Q: What chemical problem does this site pose for a binder?

A: The target is a bacterial aminoglycoside N-acetyltransferase of the AAC(3)-I family. The site is rich in aspartate and glutamate, many on loops, mixed with aromatic rings and an arginine. A binder has to replace the water around those charges with suitable partners. Nothing here has been made or tested, so all structures and binding effects are predictions.

Q: The target sequence is: MNIEYREADIHQLKELLAVFAEGFEDRESYQSAIPSDEYLNKLLAREDFIPLVAVADGKVVGGLAAYVLQKFEQERSEIYIYDLAVLEEYRRRHIATGLINKLREIARERDAWVIYVQADHGDDPAIKLYESLGTREDVLHFDIEP

The starting design, a 75-residue minibinder, is: MTAEEYKRQLIEILLEILKRKGISVKAFLLRWVEKPELREIVENAGEGDEAAYTRVLAKIDNRKIRRMIRAALRA

Predicted starting complex, target first:
Amino acid sequence: MNIEYREADIHQLKELLAVFAEGFEDRESYQSAIPSDEYLNKLLAREDFIPLVAVADGKVVGGLAAYVLQKFEQERSEIYIYDLAVLEEYRRRHIATGLINKLREIARERDAWVIYVQADHGDDPAIKLYESLGTREDVLHFDIEP
Amino acid sequence: MTAEEYKRQLIEILLEILKRKGISVKAFLLRWVEKPELREIVENAGEGDEAAYTRVLAKIDNRKIRRMIRAALRA
Repeated sequence: MNIEYREADIHQLKELLAVFAEGFEDRESYQSAIPSDEYLNKLLAREDFIPLVAVADGKVVGGLAAYVLQKFEQERSEIYIYDLAVLEEYRRRHIATGLINKLREIARERDAWVIYVQADHGDDPAIKLYESLGTREDVLHFDIEP
Repeated sequence: MTAEEYKRQLIEILLEILKRKGISVKAFLLRWVEKPELREIVENAGEGDEAAYTRVLAKIDNRKIRRMIRAALRA
């Protein structure tokens, strides 16, 4: 089976919303208020939004949404992986690794100094994946009401 | 912290926010919970049945609970 890893176009970005809704069992977050084409096209035109998809037989079967943080303390950037999912029937085929490796290629081209990602306690598949690719640190997360 | 402790912490945070904001836990969970077997538990629970709501939330992925916490904060 051939998997293509690529930056999403607007059609594939919408497919990715459905992949996230299914993969996370969370249609409220990903499908209850789908943005307009104008909004999504503006996001895709930005250099700091990197939606990647894994395509099998013309179908988006997985993907990630990453964001670039441009820094002010030095002329450098960081890349944060916000969401990553693979459809259940396509899991255990190294697709998540393939997506991250594609992102690593982009990060090198952009001279980003690090890619970082978070996993929740108890999310053993994500933790094992990220430990295989990078260095684990433990930090506290806070939500602050505006 | 252990996975169990983390799950309990997330559940407590969500339920406390909903209580403080006067949001029906039952109505909130019926908006977010998708699996039919879990929805049935929520539908059959009384409004103050925190044990039933905790049992349901224990079966929901932590990433989704964190999304629910953020939604509750903005409510």

How do they meet?

A: Mainly through the binder's helix 5, which presents R63, K64, R66, R67 and R70, with further contacts from helices 1 and 2 and a loop. This design is the baseline until a variant improves on it.

Q: What does R66→Y do in the binder's helix 5?

A: It is predicted to weaken binding greatly. R66 forms a salt bridge with target D120 and a hydrogen bond with H141, while the variant has no reliable pose. Tyrosine can hydrogen bond but is neutral, so the lost charge is a plausible cause.

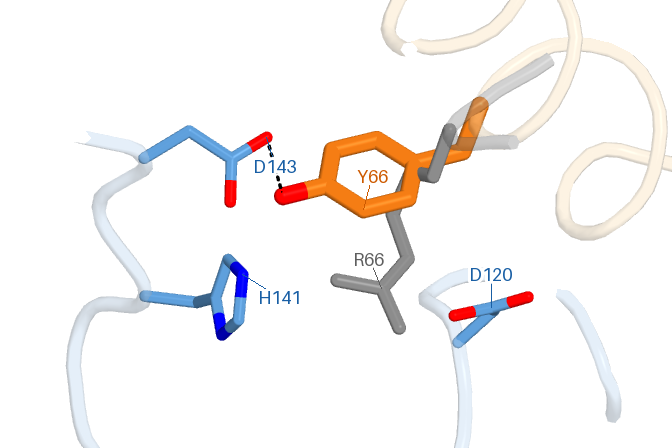
R66→Y is shown near target D120, H141 and D143, with the old side chain gray, the new one orange and target residues blue. Only one of the repeated predictions is pictured each time, with dashes for its possible hydrogen bonds; only those that persist from model to model count as bonds in the text.

Q: What about E34→A in a loop, together with R63→I in helix 5?

A: The predicted effect is strongly negative. In the baseline, E34 pairs with target R27, while R63 lies against F24, hydrogen bonds to the Y82 backbone and pairs with D83. Neither hydrophobic replacement can form a salt bridge. The variant cannot be placed with confidence, and the blame cannot be divided.

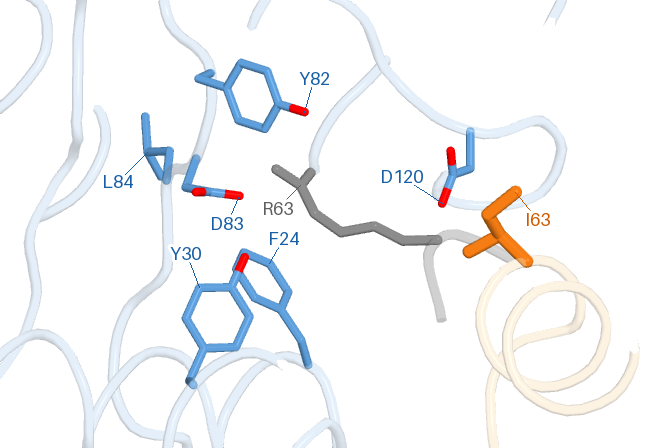
R63→I is shown with target F24, Y30, Y82, D83 and D120.

Q: And R66→P with R70→H, both in helix 5?

A: The pair underperforms badly in silico, leaving the pose uncertain. Besides R66's link to target D120, it removes R70, which pairs with D143 and hydrogen bonds to Y82 and H141. Proline tends to disrupt helices, and histidine is shorter and mostly neutral, so either could be responsible.

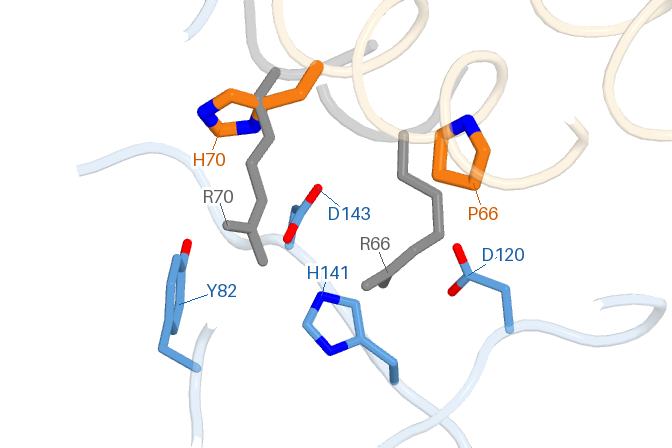
R66→P and R70→H appear with target Y82, D120, H141 and D143.

Q: How does the loop mutation E34→K fare?

A: It is predicted to destabilize the complex severely, and no dependable pose emerges. E34 rests against target R27, pairing with its charge and hydrogen bonding to its backbone. Lysine would probably repel that arginine, even though the wider site is acidic.

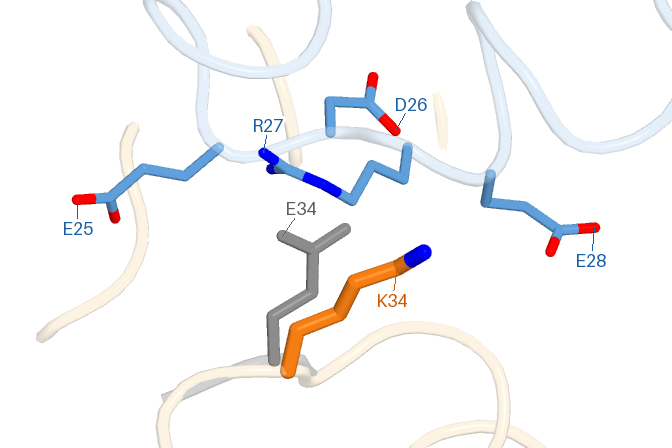
E34→K, laid onto the earlier design's pose, is shown beside target E25, D26, R27 and E28.

Q: What happens with Y6→W in helix 1?

A: The modelled interaction gets weaker. Y6 touches target D120 and H121 and hydrogen bonds to D120, whereas tryptophan keeps only the H121 contact. Binder R63 gains a hydrogen bond to target Y30, apparently too little to make up for the missing tyrosine hydroxyl.

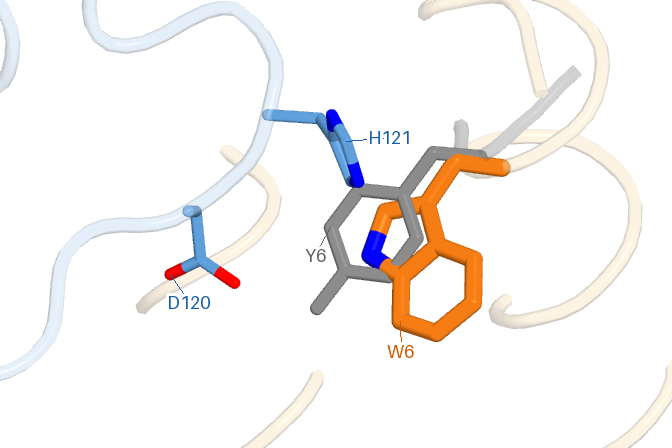
Y6→W is shown next to target D120 and H121.

Q: Back in the loop, what does E34→H do?

A: It is predicted to weaken binding, though less than lysine. Histidine still leans on target R27 but loses the salt bridge and backbone hydrogen bond. Acid ahead of neutral, and neutral ahead of basic, suggests that charge matters here.

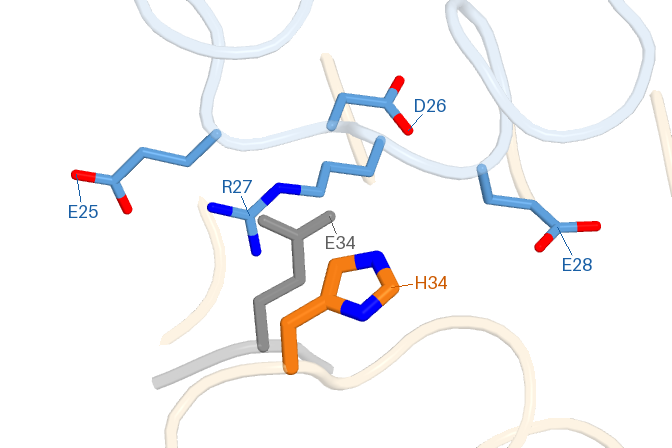
E34→H appears with target E25, D26, R27 and E28.

Q: What about M1→R at the binder's N-terminus?

A: The predicted effect is about neutral, so the baseline stays. M1 only grazes target H121, and arginine finds no lasting partner. Elsewhere, binder E34 gains contact with target E25, and Y6 no longer rests against D120. Extra positive charge seems to add little without an acid to pair with.

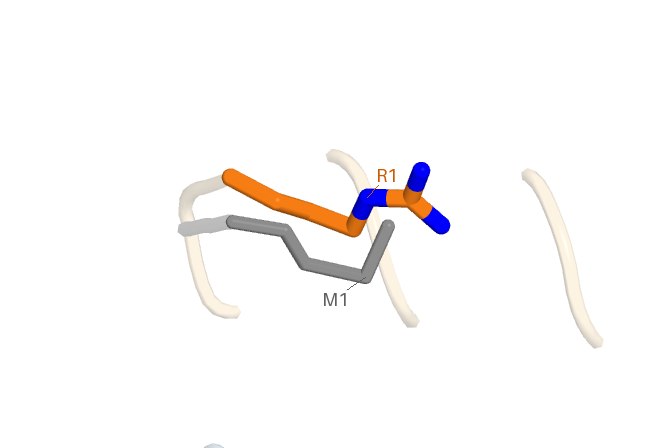
M1→R is shown with no target residue close enough to be drawn.

Q: And W32→I in helix 2, with R67→Y in helix 5?

A: The modelled interaction gets much weaker, with no trustworthy pose. In the baseline, W32 lies against target E28, while R67 touches and hydrogen bonds to Y30 and pairs with D83. The variant gives up both a broad ring and a charge, and their effects cannot be separated.

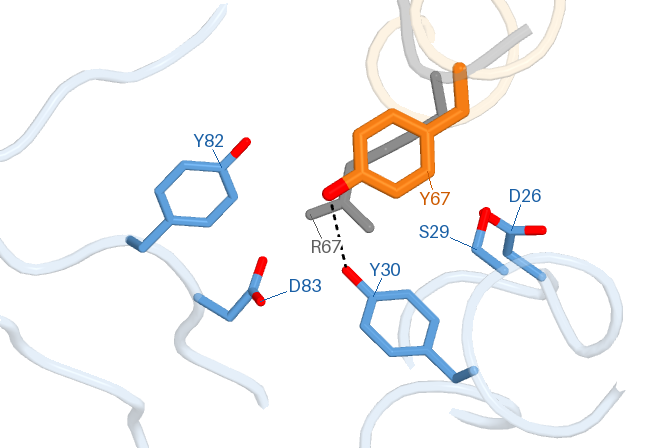
R67→Y is shown among target D26, S29, Y30, Y82 and D83.

Q: What do R63→K and R67→N do together in helix 5?

A: They are predicted to strengthen binding, and this variant becomes the baseline. K63 keeps the contact with target F24 and the salt bridge to D83, but loses the bond to the Y82 backbone. N67 leaves Y30 and D83 and hydrogen bonds to D26 and S29. Replacing two arginines that shared D83 may relieve crowding, but the credit belongs to the pair.

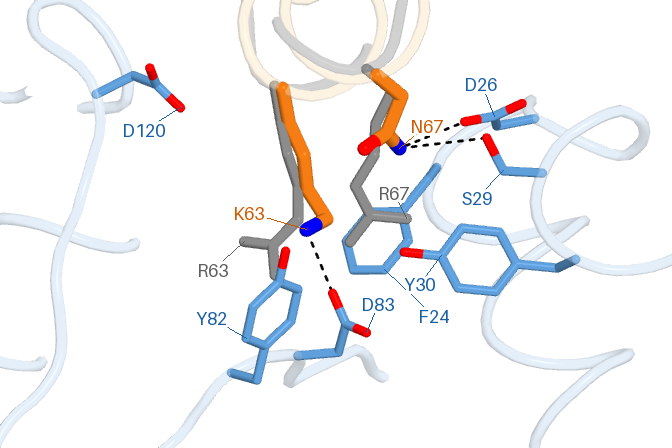
R63→K and R67→N appear with target F24, D26, S29, Y30, Y82 and D83.

Q: Further along helix 5, what about R70→N with L73→F?

A: The predicted effect is large and negative, and the pose becomes uncertain. In this baseline, R70 pairs with target D143 and hydrogen bonds to Y82, while L73 touches E145. Asparagine lacks arginine's charge and reach, a plausible cause, but phenylalanine may contribute too.

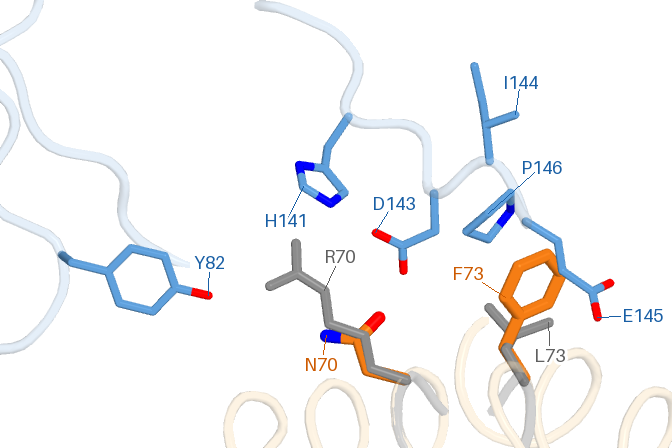
R70→N and L73→F, laid onto the earlier design's pose, are shown near target Y82, H141, D143 and E145.

Q: What does the loop mutation E34→H do on this baseline?

A: It underperforms in silico again. Histidine stays against target R27 without glutamate's salt bridge or backbone hydrogen bond, so the preference for an acid appears to survive the changes in helix 5.

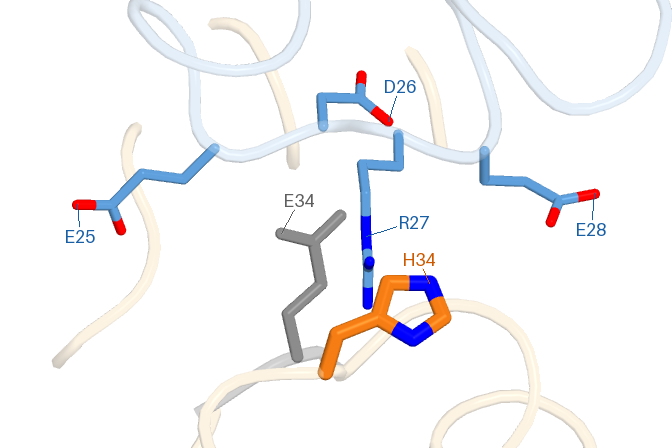
E34→H is shown beside target E25, D26, R27 and E28.

Q: How does R66→N fare in helix 5?

A: It is predicted to destabilize the complex greatly, leaving no credible pose. A short, neutral amide cannot reproduce R66's salt bridge with target D120. Together with the tyrosine result, this suggests that hydrogen-bonding ability alone is insufficient here.

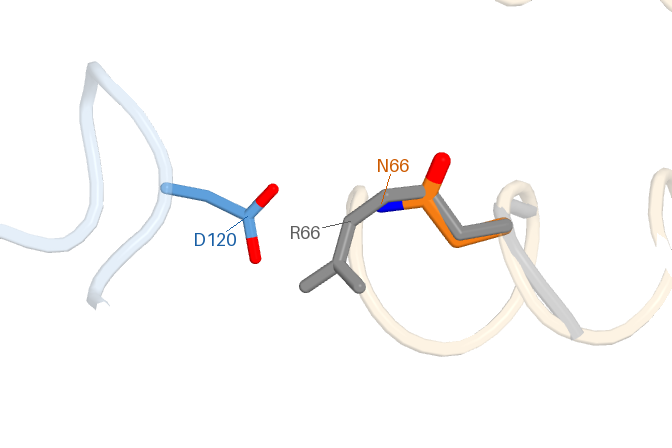
R66→N, laid onto the earlier design's pose, is shown with target D120.

Q: What about K63→R, the reversion in helix 5?

A: The modelled interaction gets far weaker. K63 touches target F24 and pairs with D83, as arginine does in the starting design, yet this variant has no reliable pose. Those contacts do not explain the drop. The positions appear coupled, with N67 helpful beside K63 but not beside R63.

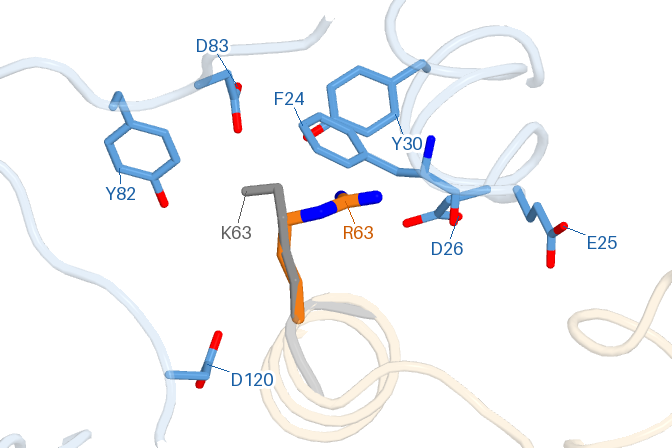
K63→R, laid onto the earlier design's pose, appears among target F24, D26, Y30, Y82 and D83.

Q: Next door in the helix, what does K64→L do?

A: Its predicted effect is negative. K64 lies along target E25 and D26 and hydrogen bonds to the E25 backbone. Leucine touches only D26, and binder N67 also loses its bond to target S29. A purely hydrophobic side chain seems poorly suited to this acidic loop.

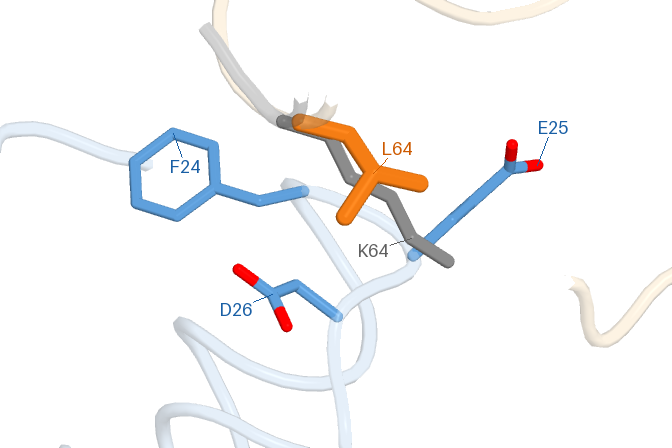
K64→L is shown with target F24, E25 and D26.

Q: And N62→K, also in helix 5?

A: That mutation is predicted to weaken binding. Like asparagine, lysine touches target D120 and hydrogen bonds to the H121 backbone, so the contacts leave the decline unexplained. The added charge makes no new salt bridge.

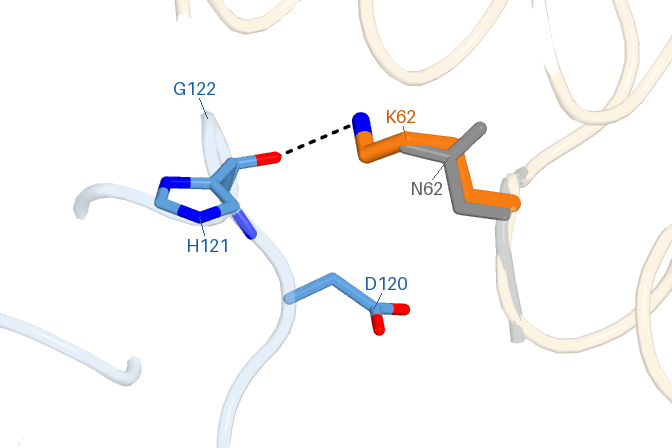
N62→K appears near target D120, H121 and G122.

Q: What happens with D61→N, in the loop before helix 5?

A: The modelled interaction gets stronger, and N61 joins the baseline. D61 has no persistent target contact, while asparagine hydrogen bonds to the backbone of target F24. Its amide can donate a hydrogen bond where a carboxylate cannot, and removing a negative charge may also ease repulsion from the site.

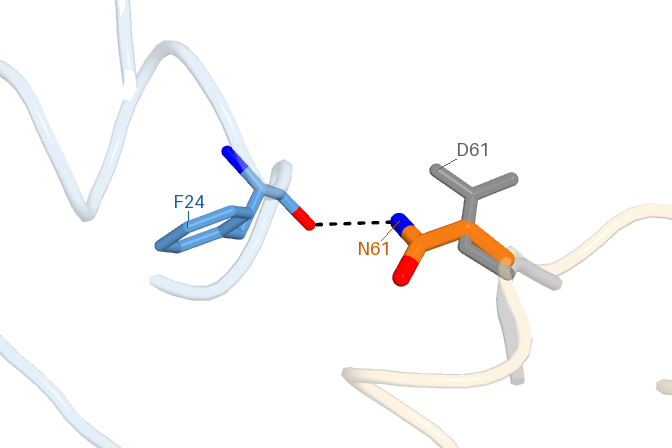
D61→N is shown beside target F24.

Q: What about L73→Y, near the end of helix 5?

A: It is predicted to stabilize the complex and is carried into the baseline. Leucine touches only target E145, whereas tyrosine lies against both D143 and E145 and hydrogen bonds to D143. Binder N67 also gains contact with target S29 and a hydrogen bond to Y30. A ring with a polar tip probably suits these acids better.

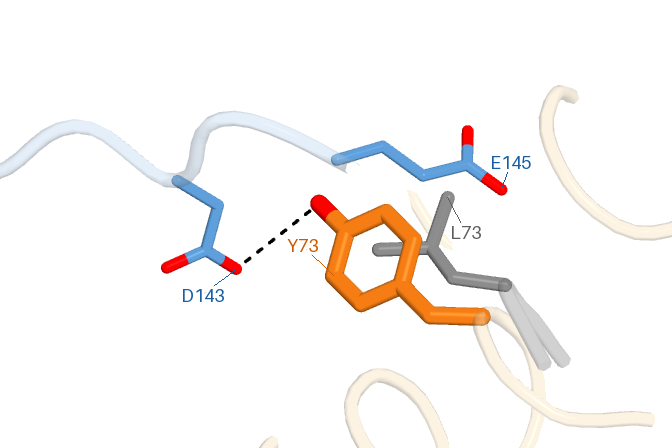
L73→Y is shown with target D143 and E145.

Q: How does K63→W fare in the same helix?

A: It underperforms in silico. Tryptophan touches target F24, Y82 and D83 and hydrogen bonds to Y30 and D83, but lysine's salt bridge is gone. The broader contact apparently does not compensate, although the arginine reversion shows that charge alone is not enough either.

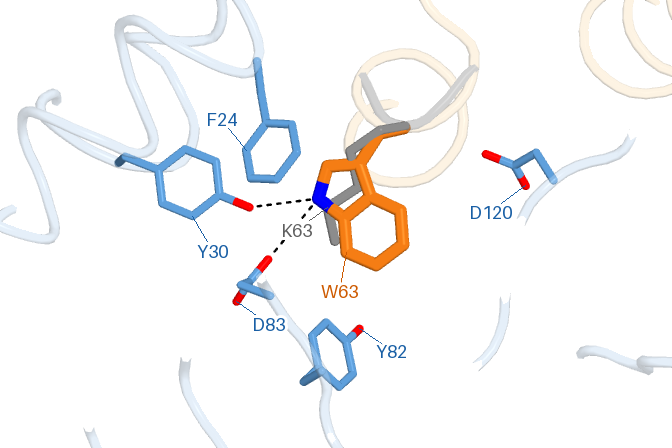
K63→W appears among target F24, Y30, Y82, D83 and D120.

Q: Which design comes out best overall?

A: The one carrying D61→N, R63→K, R67→N and L73→Y. It far outperforms the starting design in silico, and its interface is predicted with confidence.

Its sequence is: MTAEEYKRQLIEILLEILKRKGISVKAFLLRWVEKPELREIVENAGEGDEAAYTRVLAKINNKKIRNMIRAAYRA

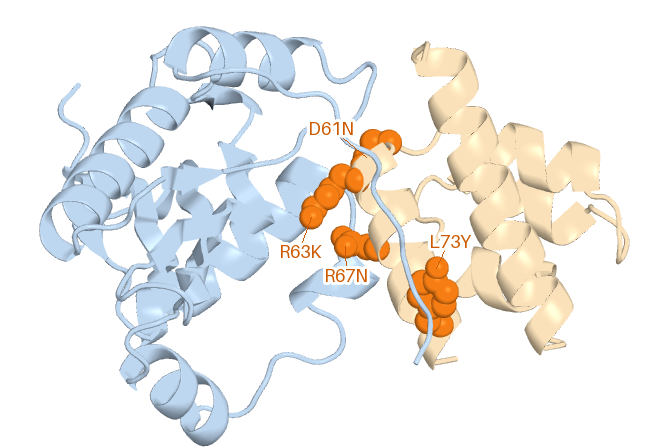
The whole final complex is shown with the target pale blue, the binder pale orange and the side chains that differ from the start as orange spheres.

Q: So what does this target want from a binder?

A: The predictions favor individually matched charges, mostly along the binder's helix 5: K63 for target D83, R66 for D120, and K64 along E25 and D26. R70 pairs with D143, though it only changes alongside other mutations, so its importance is less certain. Opposite target R27, the binder does best with an acid, E34.

Around those charges, the predictions favor neutral hydrogen bonders: N61 for the target's F24 backbone, N67 for D26, S29 and Y30 when accompanied by K63, and the tyrosines Y6 and Y73 for D120 and D143. Binder R31 and W32 cover target E28, and R20 and K21 pair with E145, but none is varied alone.

They argue against neutral residues at binder position 66, histidine or lysine at 34, tryptophan at 6 or 63, leucine at 64, and R63 combined with N67. Simply adding positive charge is not favored either: it is predicted to do nothing much at position 1 and to weaken binding at 62.